User: The target is a Uma2 family endonuclease from Alphaproteobacteria.

Target sequence: MATALKHLNADEFLLWAEGMDGRWELFDGVPVMMSPERVLHGATKGEVYAALRTAIRRAKLPCRAYPDGVAVRTSAKSTFQPDASVSCGRTPPIDALAIDDPVIVVEVLSPSTASIDHGPKLSGYFSLPSVEHYLILDPERRVVIHHKRGTGDAIETRELTDGVAKLDPPGFEVAVEAMFPPPSA

Starting minibinder: DVLFVIFYNGKFHMIRIPDFKLKDNEEKDTEVKIDGKTIKAEVKVKKEGDDIFTVIMKLYDKDDGDPKLEYATEYKKEGNVTIYKTKNLK

Predicted complex (target, then binder):
Amino acid sequence: MATALKHLNADEFLLWAEGMDGRWELFDGVPVMMSPERVLHGATKGEVYAALRTAIRRAKLPCRAYPDGVAVRTSAKSTFQPDASVSCGRTPPIDALAIDDPVIVVEVLSPSTASIDHGPKLSGYFSLPSVEHYLILDPERRVVIHHKRGTGDAIETRELTDGVAKLDPPGFEVAVEAMFPPPSA
Amino acid sequence: DVLFVIFYNGKFHMIRIPDFKLKDNEEKDTEVKIDGKTIKAEVKVKKEGDDIFTVIMKLYDKDDGDPKLEYATEYKKEGNVTIYKTKNLK
């Protein structure tokens, strides 16, 4: 039947998803299972996580980078799993199912997710006041789309093909090239 | 393509206008989707300088008499970096 799944709030969803096979996100109360990933997508999210972690450690910032699989609660009815994220300040409790205060969120494009990353997730992530940067990585074009929170309701967007992404706050930069796997030889 | 990142109804929305030329006085009538609703848009380009453009997007709600919404995005290219900064005009 075409009847939608029962709507959940974010707290109900996190407990529900912990018992489910597969990986899930919550879009306005509706659980959605995440698609299988291509090799390039998986490699790219590993590279960007490593690049973020390395840069944070080098800058000696009180921040933690998270890999794929750490949920971000964006509202009472939405919870996403970004491909990488950064939170600054206190370490979450060991049993926490989500973080609520990322400063940086990263999504890696795939053919199945591009419209979501550019639409609902942009809205969802920036609904969190802590989010200063939303990075969308296009691994096929090797482009970083950097949305930065501006003054008031403004967002400044940069499309980067080389150089560095400047992530201030919290105050570090990452080379664009470092966020992607090495090019095919 | 020209990108707008707007704040509307308490949310941010990214709107990409495809197949658009960055040429002084270029205009395009199109439709954009915001919150699942298709909205008529008029887009016009004003050249401000070399590789610097202001792109104005006017949005119309045909279902009632609600005021037009009007946004400008400043497009600037600096080497291999393209910069978009959107502001609300109305």

Expert: The structures and binding changes that follow reflect a model's prediction of each variant's interface, not measurements.

User: What happens when the binder takes F12W, M14E and V81T together?

Expert: This design is predicted to stabilize the complex greatly, and becomes the parent. F12, on the binder's second strand, touches the target's F126, D153 and I155 and hydrogen bonds to S123 through a backbone group. The larger W12 keeps all this and also reaches L122 and A154. E14 adds a hydrogen bond to target H118, which methionine only rests against, while T81, like valine, meets target R158 and L160. Better filling and a new polar partner are plausible reasons, but no single swap can take the credit.

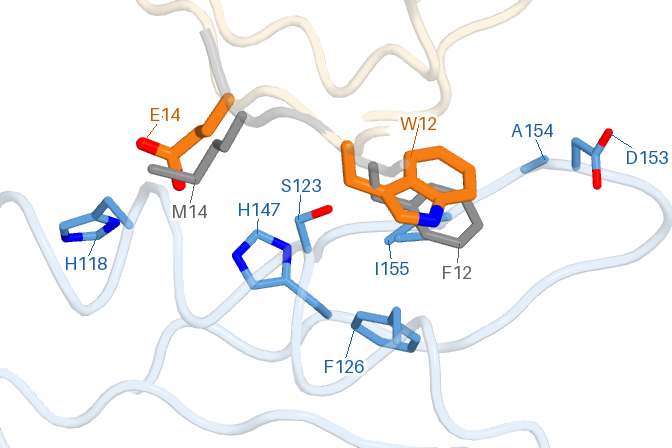
F12W and M14E near target H118, S123, F126 and I155, with old side chains gray, new ones orange and target residues blue. Dashes in these pictures mark polar contacts in a single prediction; the description keeps to bonds found in a majority of the models.

User: What about L3H with Y84K?

Expert: The pair is predicted to be strongly deleterious. In the parent, L3 on the binder's first strand leans on target T157, and Y84 on the seventh pairs with it backbone to backbone. The variant has no reliable placement, so its contacts are unknown. More polar side chains may suit this patch poorly.

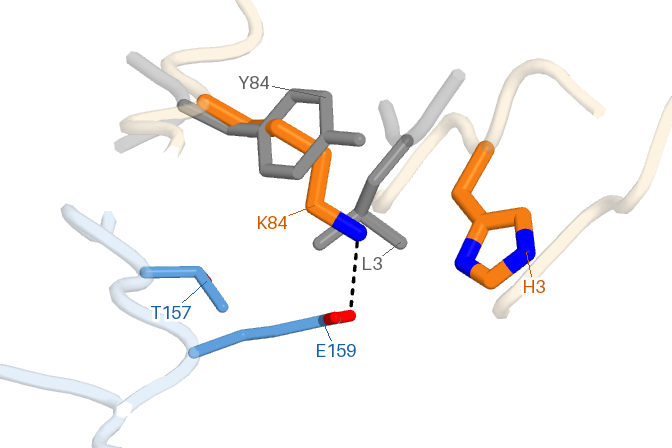
Y84K and L3H with target T157 and E159.

User: And W12V?

Expert: It is expected to hurt a great deal. Valine keeps the S123 bond and still touches target L122 and I155, but loses F126, D153 and A154. This isolated swap suggests that a large ring is needed to span the gap between the target's helix and strand.

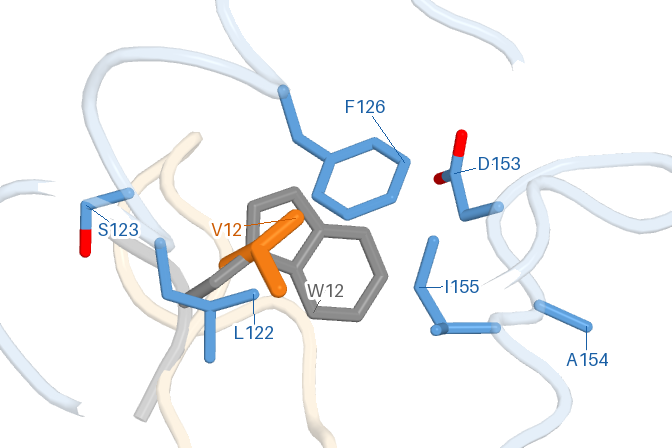
W12V among target L122, S123, F126, D153, A154 and I155.

User: How do T82Y and I83Q fare?

Expert: They are predicted to destabilize the complex severely. The parent's T82 pairs its backbone with target E159, and I83 lies against E156 and R158. No dependable binding arrangement emerges for the variant. Both swaps remove beta-branched residues, which favor strands, so the pairing may suffer, though either could be responsible.

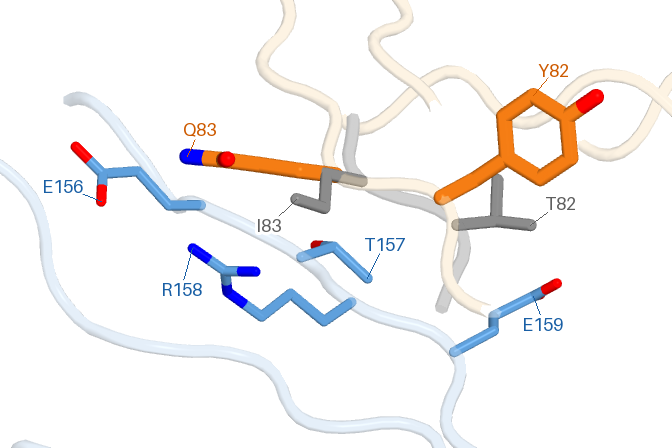
I83Q and T82Y beside target residues E156 through E159.

User: What does I83V do?

Expert: It is predicted to be neutral, and the parent keeps I83. The shorter valine holds on to target R158 but lets go of E156, while binder E78 gains a salt bridge to R158. The E156 contact may be dispensable, or the new charge pair may offset its loss.

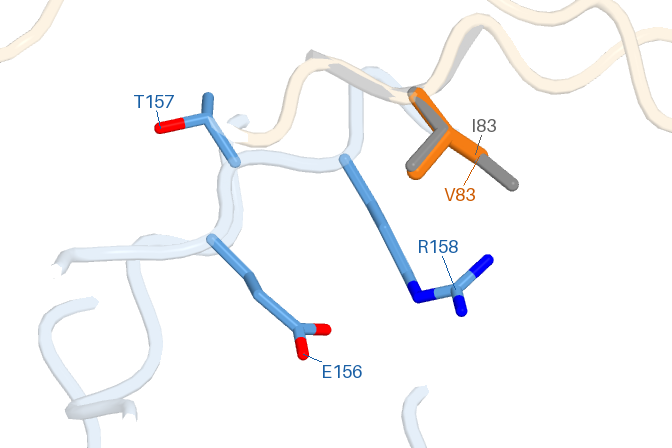
I83V with target E156, T157 and R158.

User: What about N80H?

Expert: That swap is predicted to impair binding. In the loop before the binder's seventh strand, asparagine and histidine both touch and hydrogen bond to target D162, so the contacts don't explain the difference.

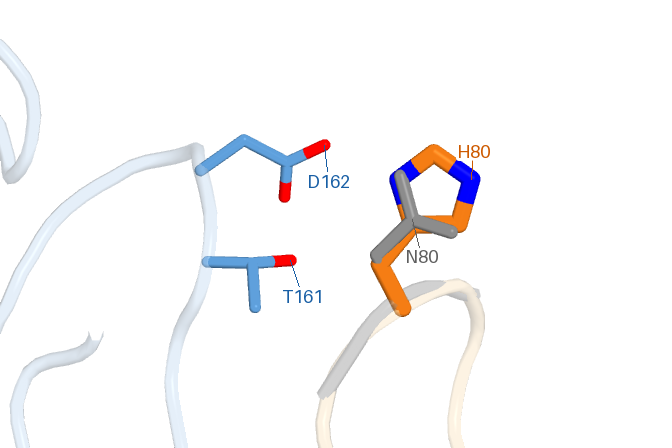
N80H beside target T161 and D162.

User: How does L3F compare with the parent?

Expert: It is expected to hurt. Phenylalanine gives up leucine's contact with target T157 and only grazes E159. Binder R16 also loses its salt bridge to E159. Despite some gains elsewhere, the ring seems to fit poorly and may disturb that charge pair.

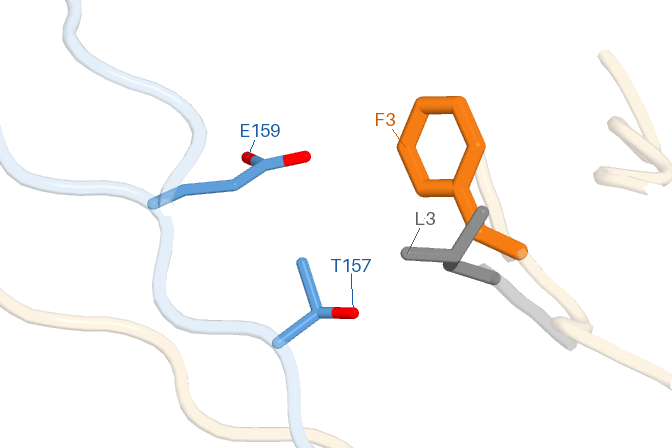
L3F with target T157 and E159.

User: Suppose L3R, I83L and Y84Q come together.

Expert: The combination is predicted to be highly deleterious. It alters binder residues that meet target E156, T157 and R158, and the model cannot place the result with any certainty. As with L3H and Y84K, positions 3 and 84 both turn more polar, but the blame cannot be divided.

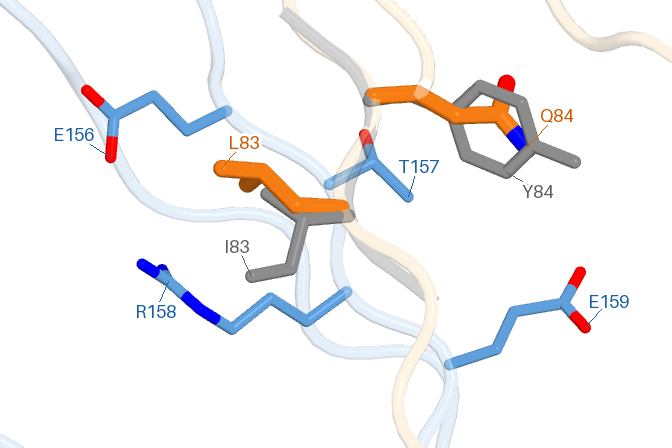
Y84Q and I83L alongside target residues E156 through E159.

User: What is the effect of P67E?

Expert: Predicted binding is essentially unchanged, and the swap is not kept. Neither proline nor glutamate in this binder loop makes lasting contact with the target. Binder I83 slips off target E156, again at little apparent cost.

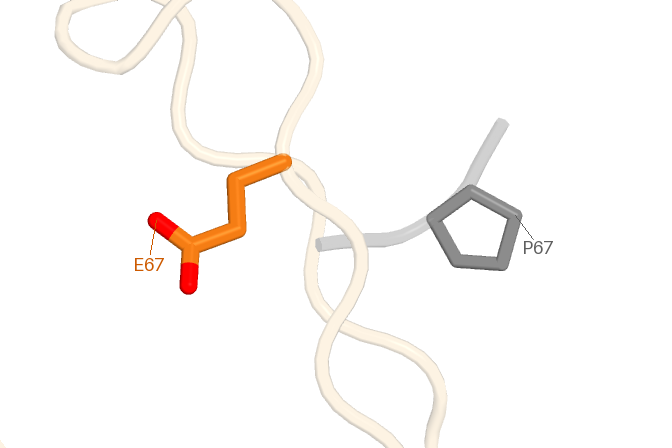
P67E, with the old binder laid onto the new pose and no target residue close enough to draw.

User: And K21E?

Expert: This one is predicted to improve binding, and joins the parent. Position 21 lies in a binder loop and has no persistent target contact with either residue. Elsewhere, binder F7 regains a contact with target D153 that the starting design has, and T81 leaves R158. The charge reversal might act indirectly, but the contacts offer no clear explanation.

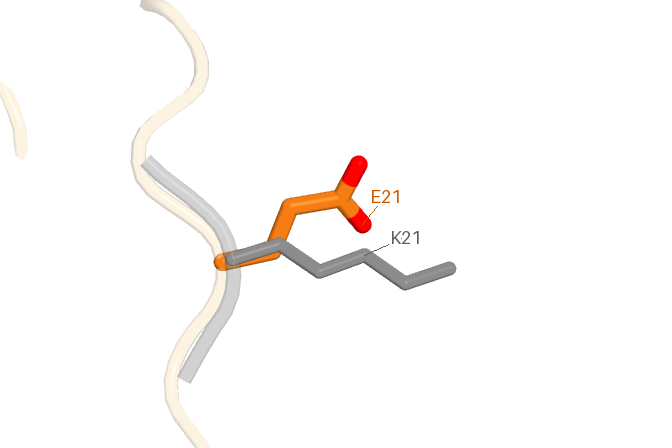
K21E, with no target residue near enough to be shown.

User: What do T82I and K85L do?

Expert: Together they are expected to help, and both are carried forward. I82 preserves the backbone pairing with target E159, L85 touches E156 as lysine does, and binder T81 returns to R158. With so little change in contacts, one possibility is that these hydrophobic residues steady the binder's seventh strand. Their separate effects are unknown.

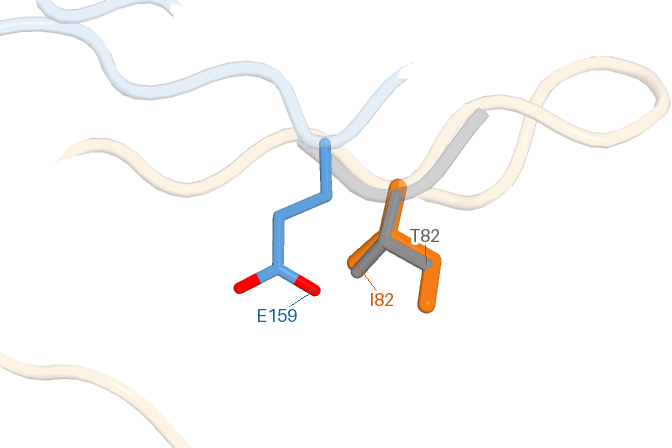
T82I next to target E159.

User: What happens with F7H?

Expert: It is predicted to destabilize the complex sharply. On the binder's first strand, histidine fails to hold phenylalanine's contact with target D153, and binder E14 loses both its hydrogen bond and its packing with H118. Because the D153 contact comes and goes in other designs, F7 may matter more as hydrophobic support for the binder's sheet.

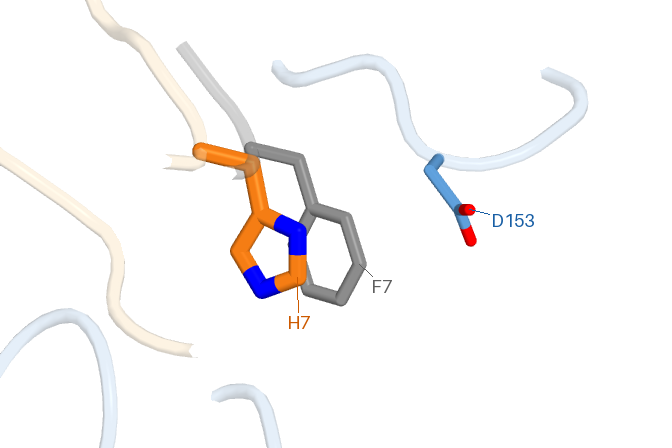
F7H near target D153.

User: How about I83L with T86V?

Expert: The pair is predicted to impair binding heavily. L83 keeps target R158 but loses E156. T86 only brushes target A154 and I155, and V86 brushes just A154. Since I83V loses E156 with a neutral prediction, these contacts hardly account for the drop. Losing beta branching at 83 or the hydroxyl at 86 could matter.

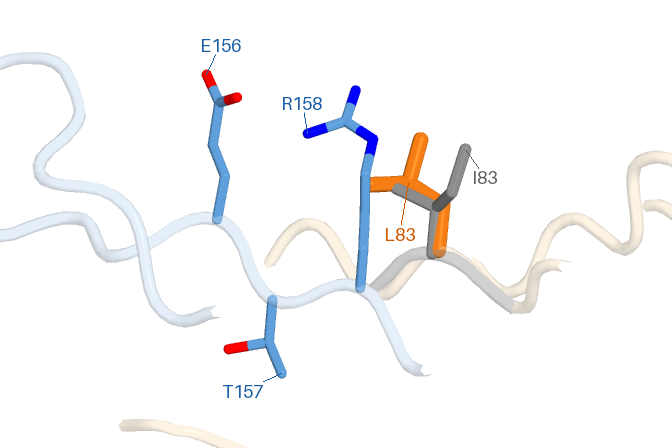
I83L with target E156, T157 and R158.

User: And the combination of K11E, E14H and R16Y?

Expert: It is expected to hurt badly. In the parent's second strand, K11 skims target S123, E14 hydrogen bonds to H118, and R16 forms a salt bridge with E159. The variant's position on the target is too uncertain to read. Tyrosine cannot supply arginine's charge and histidine lacks glutamate's carboxylate, which are plausible costs, though no swap is isolated.

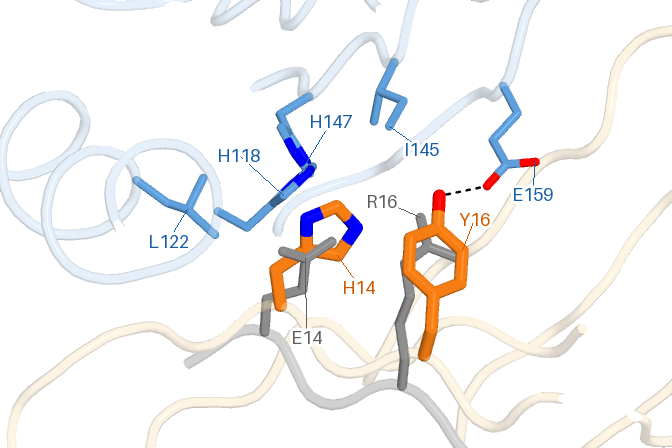
E14H and R16Y with target H118, L122, I145, H147 and E159.

User: What does V5L do?

Expert: It is predicted to be deleterious. V5, on the binder's first strand, rests against target I155, and leucine reaches L122 as well. However, binder W12 trades its F126 contact, and a hydrogen bond it has by now to the D153 backbone, for packing against D153 and A154. The extra bulk may nudge the tryptophan out of place.

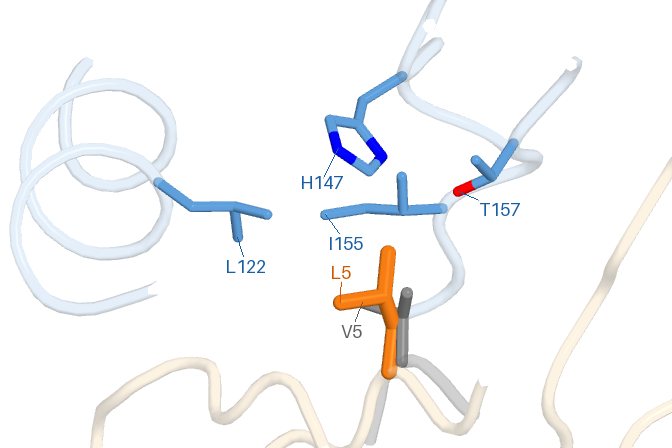
V5L among target L122, H147, I155 and T157.

User: And V5H?

Expert: Histidine is predicted to destabilize the complex greatly. It also touches target L122 and I155, and W12 again loses its bond to the D153 backbone. In addition, binder L3 leaves T157 and E14 loses its hydrogen bond to H118. A bulkier, polar ring probably suits this hydrophobic spot even less than leucine does.

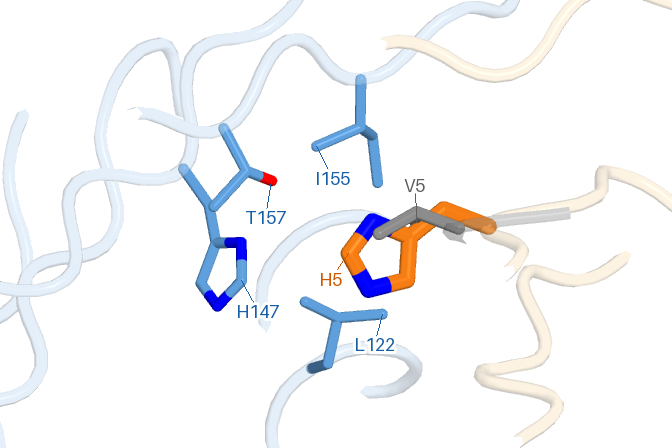
V5H among target L122, H147, I155 and T157.

User: Which design is best overall, and what does this target want from a binder?

Expert: The best carries F12W, M14E, K21E, V81T, T82I and K85L. It has a confidently modelled interface and is predicted to bind far better than the start.

Final sequence: DVLFVIFYNGKWHEIRIPDFELKDNEEKDTEVKIDGKTIKAEVKVKKEGDDIFTVIMKLYDKDDGDPKLEYATEYKKEGNTIIYLTKNLK

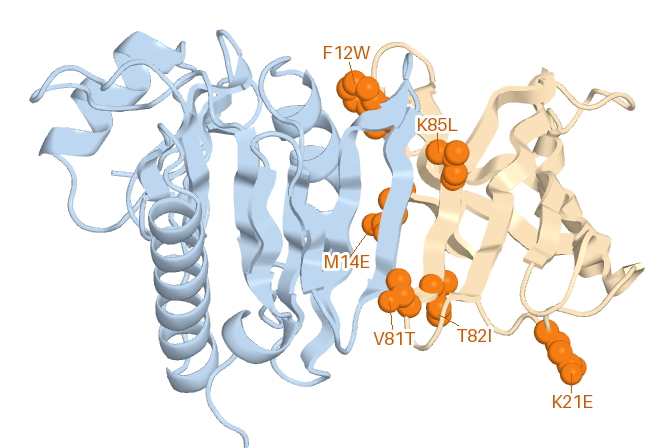
The whole final complex, with the target pale blue, the binder pale orange and side chains that differ from the start as orange spheres.

The predictions favor a binder strand that pairs with the target's own, joining the backbones of binder I82 and Y84 to target E159 and T157. Along it, they favor beta-branched isoleucine or valine at 83 against target R158, with T81 near R158 and L160, L85 near E156, and N80 in the preceding loop bonding to D162.

Beside that strand, they favor a large aromatic at binder position 12, here tryptophan against target S123, F126 and I155. Its neighbors do best as hydrophobic residues of the original size: leucine at 3 against T157, valine at 5 against I155 and phenylalanine at 7 near D153. Binder E14 and R16 supply polar partners for target H118 and E159, though the evidence for them comes from combined swaps. Glutamate at 21 is favored for reasons that remain unclear.

The predictions argue against shrinking position 12 to valine, enlarging 3 or 5, and placing histidine at 5, 7 or 80. Combinations that make 3 and 84 more polar, or remove beta branching at 83, are also disfavored.